# Substitutions in a nanobody designed against a Lentzea helix-turn-helix domain-containing protein

Target, a helix-turn-helix domain-containing protein from Lentzea: MPLSEDNSPFEMARRATRKAEFTRALKQLLKESELSLKQLAEKAGSELPRTTAHNLVTKQFPKREGQLRAFLTGCGVSTEDITRWVKEWQRLLFNEQQADSPDASA

Starting nanobody, numbered sequentially along the chain: QVQLQESGGGLVQAGGSLRLSCAASGTTSEFDAAGWYRQAPGKERELVAGISDYRSAYYADSVKSRFTISRDNAKNTVYLQMNSLKPEDTAVYYCAALDVDYGAKWYWGQGTQVTVSS

In silico complex, binder last:
Amino acid sequence: MPLSEDNSPFEMARRATRKAEFTRALKQLLKESELSLKQLAEKAGSELPRTTAHNLVTKQFPKREGQLRAFLTGCGVSTEDITRWVKEWQRLLFNEQQADSPDASA
Amino acid sequence: QVQLQESGGGLVQAGGSLRLSCAASGTTSEFDAAGWYRQAPGKERELVAGISDYRSAYYADSVKSRFTISRDNAKNTVYLQMNSLKPEDTAVYYCAALDVDYGAKWYWGQGTQVTVSS
């Protein structure tokens, strides 16, 4: 069992197999940044209204890449590391949607 | 109601190319994300490629460097350029798109057959 870097918010995101686990990673990242939701929204600008920032750390998987990037930038994540987070977001976004197959939809 | 229609499938020789298109109707908004999936007989459907609202692409390892996903937001259309096709690429290809403004759900096309002969 990893005992150090594997507990980071990014490692939580990398290991996530469900969208809720990704939400927990974002919540942990915000906690470690020591920002309030108000401060995060101020740093992130119009791409991330305070209500959206709240939802991303409580119950919503990011719906748009731009919102995710604004969150990460506001928390001080480097450009290089943002790319890694976005890849994990893409993995969850595009793979979990297969449960809504043509046979299951309309 | 958002509806997706795939086109561009057909029979092609191994080593050849095809370009799939997926056009959306029933909406004036752009997709927030879209992807191509495929299902061969007797196999589970698998992700081939996806593209985000930032146009960043995600590819399955099996198609990297051979396939390119793109989107034309003015036409509400997503494309899959498939080069260097192999018989194992034979499958029904499905387009799917995420539209947050319509319940934040994925919409699926009916599929288009791609058959790669040796």

All structures and changes in binding described here are predictions, not measurements.

## Trial 1: Y58F

With Y58F in CDR2, computed binding is essentially unchanged, and the starting design remains the current lead. Phenylalanine lies against the same target helix residues as tyrosine: K87, Q90, R91 and F94. The ring therefore seems sufficient for this packing, with the hydroxyl adding little.

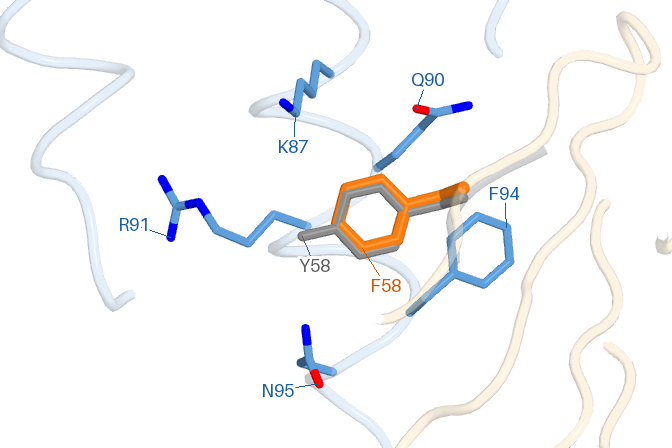
Y58F beside target K87, Q90, R91 and F94, with the old side chain gray, the new one orange and target residues blue. Dashes in these pictures mark polar contacts in a single prediction; the text goes by what most predictions agree on, which may be fewer bonds.

## Trial 2: G50A

G50A, in CDR2, makes the modelled interface deteriorate sharply and is discarded. Glycine only grazes target F94, whereas alanine presses against it, and binder L98 gains contact with target L93. However, binder Y58 leaves target F94, and binder D53 loses its hydrogen bond to the target E65 backbone. Even a methyl group may be enough to unseat the loop.

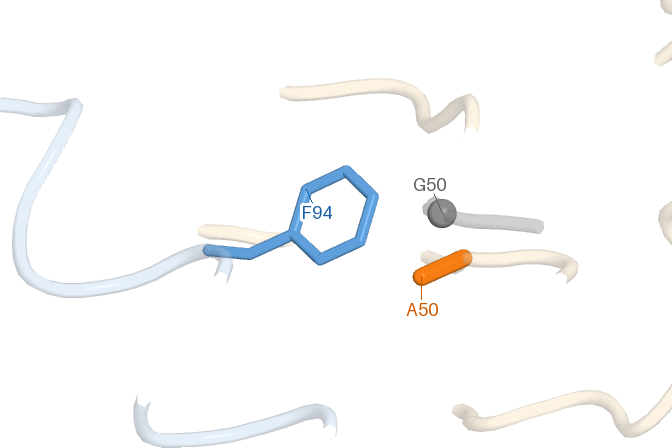
G50A next to target F94.

## Trial 3: D53T+Y58E+V100F

Computed binding goes down steeply with D53T+Y58E+V100F, so none is kept. Threonine gives up the aspartate's backbone hydrogen bond to target E65 and its packing on target R64 and E65. Glutamate only skims the helix that the tyrosine covered, while CDR3 phenylalanine retains the valine's contacts with target K63 and R64. The two CDR2 losses are plausible causes but cannot be separated.

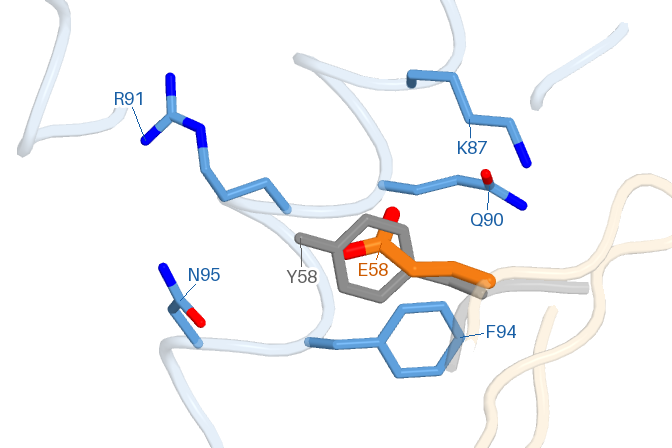
Y58E with target K87, Q90, R91 and F94.

## Trial 4: S52I

The modelled interface deteriorates greatly with S52I, and serine stays. This CDR2 serine hydrogen-bonds to target E65 and nestles against E65 and W89. Isoleucine, which has no hydroxyl, rests on target Q90, L93 and F94 instead. Binder D53 also loses its backbone hydrogen bond to target E65, and binder Y54 leaves target E65 and R69, suggesting that the serine positions its neighbors.

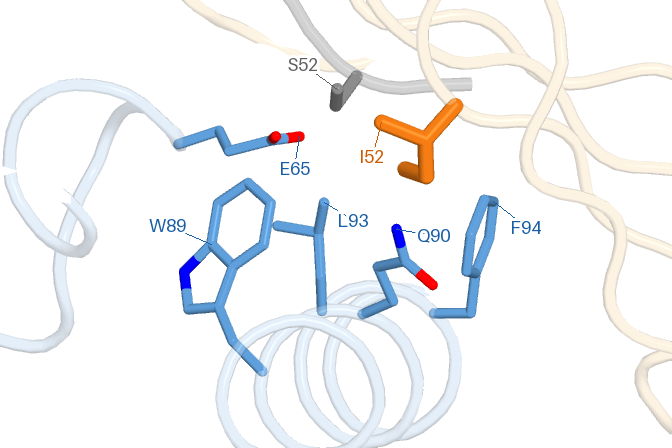
S52I among target E65, W89, Q90, L93 and F94.

## Trial 5: S52V

S52V sends computed binding down and is not retained. Valine keeps contact with target W89 and adds F94, but it cannot replace the serine's hydrogen bond to target E65. Binder D53 and Y54 lose the same contacts as with isoleucine. The smaller hydrophobic residue costs less, yet both results point to a site suited to a small polar group.

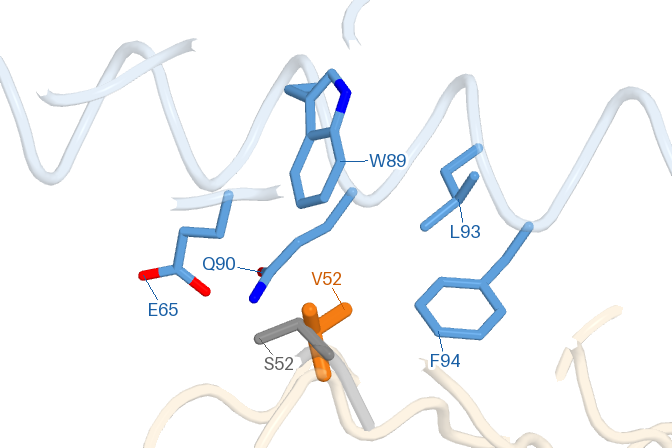
S52V near target E65, W89 and F94.

## Trial 6: G50P+S56H+D101W

Under G50P+S56H+D101W, the modelled interface deteriorates severely, and the current lead stands. No reliable binding arrangement emerges, so new contacts cannot be assigned. The set removes a flexible glycine, the CDR2 serine that hydrogen-bonds to target E65 and Q90, and a CDR3 salt bridge to target R64. Any of these could contribute.

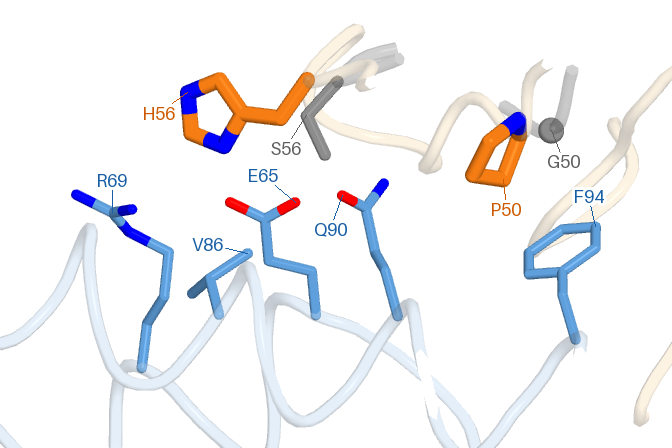
S56H and G50P with target E65, R69, Q90 and F94.

## Trial 7: Y54V

Y54V leaves computed binding about level and is not adopted. The CDR2 tyrosine lies against target E65 and R69, whereas valine reaches only E65. The aromatic ring and its contact with target R69 appear dispensable.

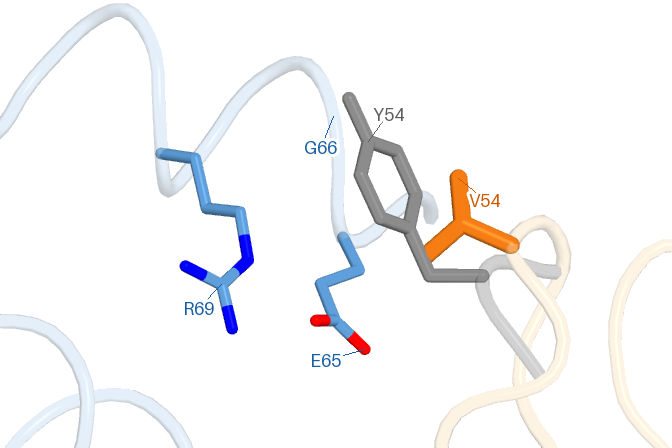
Y54V beside target E65, G66 and R69.

## Trial 8: G50L

Computed binding goes far down with G50L, and glycine is retained. The glycine's light touch on target F94 gives way to a complex that cannot be placed with confidence. Crowding by leucine is a reasonable inference, although there are no dependable contacts to confirm it.

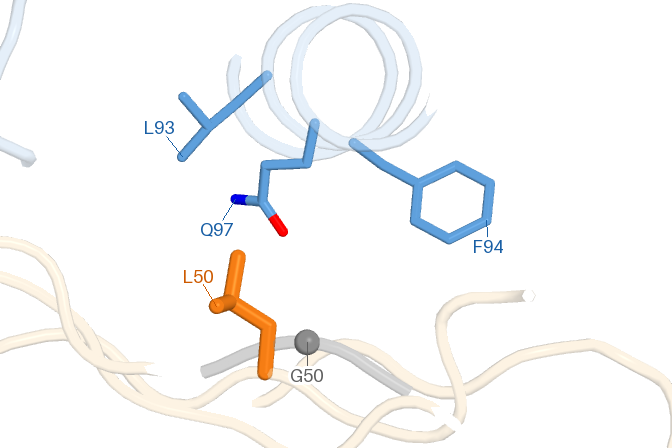
G50L near target L93, F94 and Q97.

## Trial 9: D32N+S56K+A57V

D32N+S56K+A57V causes a major deterioration of the modelled interface and is dropped. The binder's placement becomes uncertain. Asparagine removes the CDR1 charge that paired with target R64, lysine replaces the short serine bonded to target E65 and Q90, and valine enlarges an alanine that just brushed Q90. Their individual effects remain unresolved.

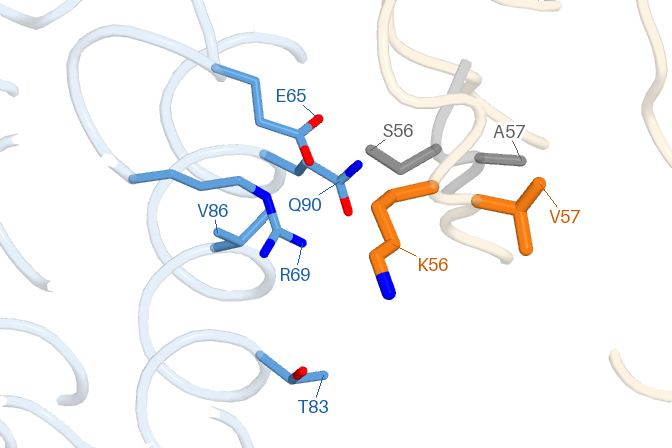
S56K and A57V with target E65, R69, V86 and Q90.

## Trial 10: W106E

With W106E in CDR3, computed binding goes down, so tryptophan stays. Its broad ring covers target L93, F94 and Q97, while glutamate offers only a hydrogen bond to the backbone of target Q98. One polar link apparently does not compensate for uncovering a largely hydrophobic patch.

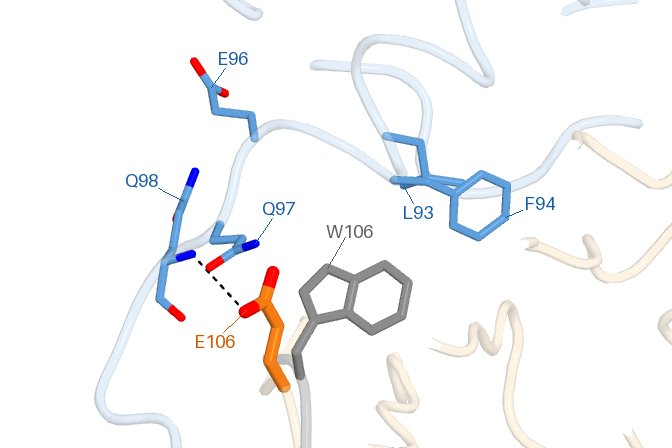
W106E against target L93, F94, Q97 and Q98.

## Trial 11: G50V

The modelled interface deteriorates with G50V, which is set aside. Valine reaches target Q90 and F94, binder S52 and Y58 gain hydrogen bonds to Q90, and binder L98 meets target L93. As with alanine, however, binder D53 loses its bond to the target E65 backbone and binder Y58 leaves target F94, here releasing K87 too. Valine costs less than alanine, so size alone does not explain the penalty.

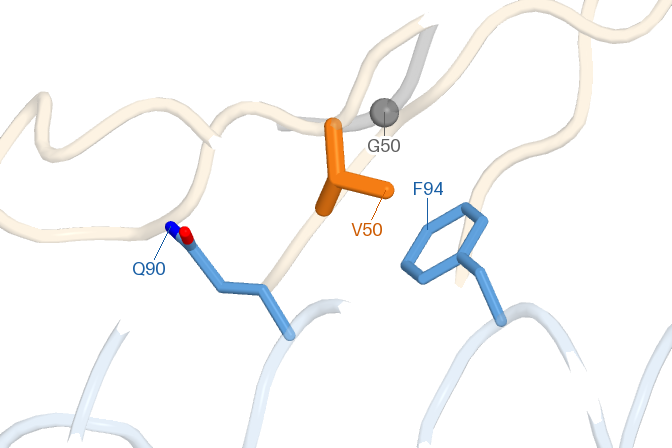
G50V next to target Q90 and F94.

## Trial 12: A34L+S56K+Y58R

A large drop in computed binding follows A34L+S56K+Y58R, and the current lead is unchanged. CDR1 leucine, like alanine, scarcely reaches target F94. Lysine loses the serine's hydrogen bonds to target E65 and Q90, and arginine keeps only Q90 and R91 of the tyrosine's target partners. The binder shifts, forming a salt bridge from its framework R45 to target E96 but breaking the bond from its S52 to target E65. The added positive charges may sit poorly near target K87 and R91.

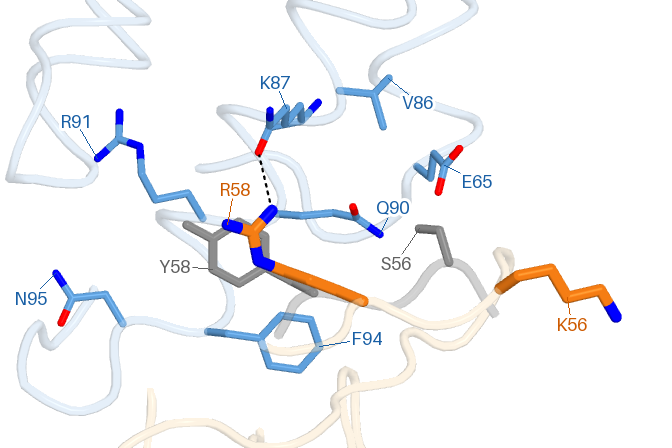
Y58R and S56K with target E65, K87, Q90, R91 and F94.

## Trial 13: I51Y+Y54W+W106Y

I51Y+Y54W+W106Y makes the modelled interface deteriorate substantially and is not carried forward. Binder Y51 is as marginal to target F94 as isoleucine was, and binder W54 finds no stable partner in place of target E65 and R69. Binder Y106 merely grazes target L93, abandoning F94 and Q97. The binder moves, and new hydrogen bonds to target Q90 and the G66 backbone apparently fail to offset the lost packing.

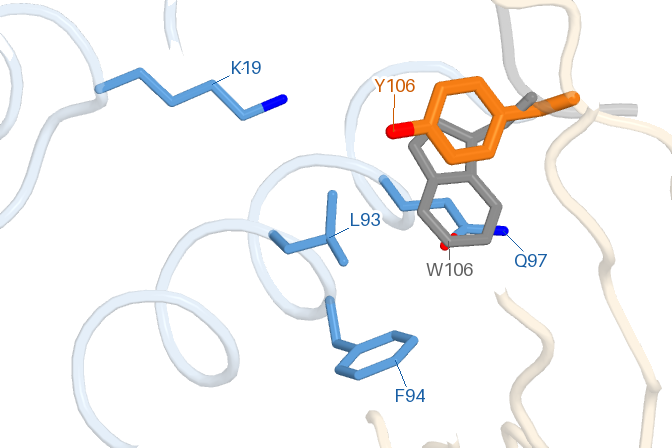
W106Y near target L93, F94 and Q97.

## Trial 14: D53E

Computed binding goes up with D53E, which becomes the current lead. Aspartate hydrogen-bonded to the backbone of target E65, while glutamate bonds to the backbones of both E65 and G66, and its own backbone also bonds to E65. Binder S52 gains a hydrogen bond to target Q90. The longer reach probably helps, outweighing a nearby like charge, target E47, and lost packing on target R64 and between binder Y58 and target F94.

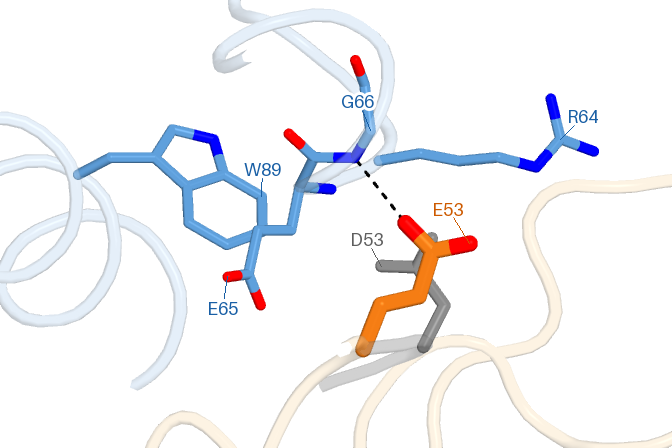
D53E with target R64, E65, G66 and W89.

## Trial 15: G50H

On the new lead, G50H brings a steep fall in computed binding and is rejected. Where glycine lightly met target F94, histidine yields no trustworthy arrangement of the complex. A polar ring thus does not rescue this position, consistent with CDR2 needing either the space or the backbone freedom of glycine.

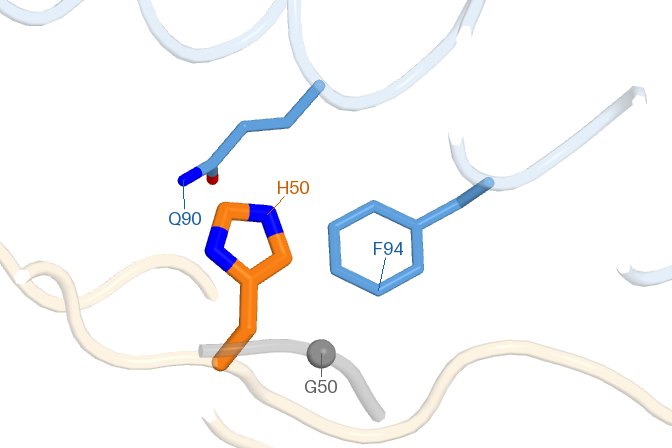
G50H beside target Q90 and F94.

## Trial 16: Y54L

The modelled interface improves with Y54L, and this design takes over as the current lead. Tyrosine touched target E65, G66 and R69, but leucine touches only E65. Binder E53 gains packing on target R64, and binder Y58 returns to target F94. Meanwhile, the hydrogen bonds from binder S52 to target Q90 and from the binder E53 backbone to target E65 disappear, and binder V100 leaves target R64. This mixed exchange does not clearly explain the gain.

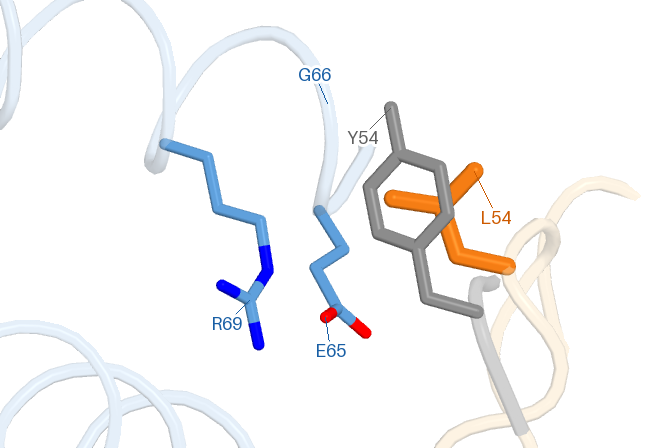
Y54L next to target E65, G66 and R69.

## Trial 17: A57P+L98R+A104G

With A57P+L98R+A104G, computed binding goes up, and all three join the current lead. In CDR3, leucine rested on target K63, whereas arginine hydrogen-bonds to the K63 backbone, lies along target L93 and forms a salt bridge with target E96. Proline, like alanine, only brushes target Q90, and position 104 has no lasting contact before or after. Binder S52 regains its bond to target Q90 and the binder L54 backbone bonds to target E65, although binder D32 loses its salt bridge to target R64 and binder E53 sits near the like-charged E65. Arginine is a plausible contributor, but it is not tested alone.

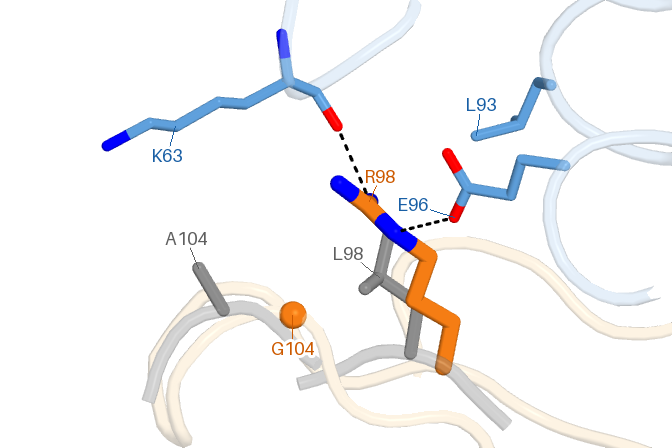
L98R and A104G with target K63, L93 and E96.

## Final design and target preferences

The best design carries D53E+Y54L+A57P+L98R+A104G. Its interface is confidently modelled, and its computed binding is far above that of the start.

Final nanobody: QVQLQESGGGLVQAGGSLRLSCAASGTTSEFDAAGWYRQAPGKERELVAGISELRSPYYADSVKSRFTISRDNAKNTVYLQMNSLKPEDTAVYYCAARDVDYGGKWYWGQGTQVTVSS

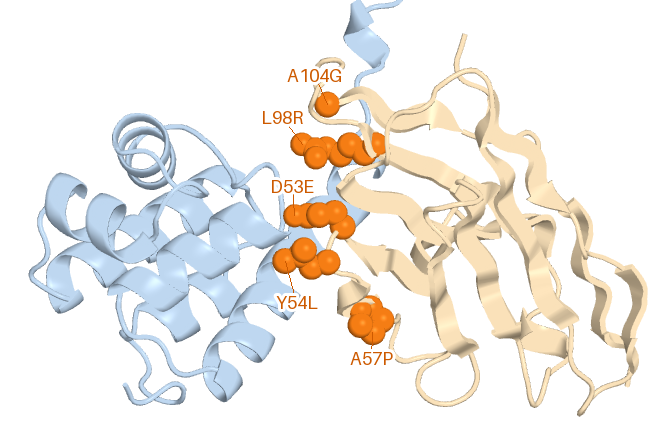
The final complex, with the target pale blue, the binder pale orange and side chains that differ from the start as orange spheres.

Around target E65, G66 and Q90, the predictions favor precise hydrogen bonding from CDR2: serine at binder position 52, glutamate at 53 and probably serine at 56, which is replaced only in combinations. Position 54 needs no aromatic ring, and leucine is preferred there to tyrosine.

Along the target helix from K87 to Q97, they favor broad packing, with tyrosine or phenylalanine at binder position 58 and tryptophan at 106. Binder A33, Y37 and L47 also engage target F94 but remain untested. Arginine at binder position 98 appears well matched to target E96 and the K63 backbone, with the caveat that it arrives alongside two other substitutions.

The predictions disfavor every tested replacement of binder G50, branched hydrophobic residues at 52 and glutamate at 106. Charged residues at 56 or 58 are also suspect, though only on evidence from combined substitutions. Extra contact with target F94 is not favored when it costs CDR2 its hold on target E65.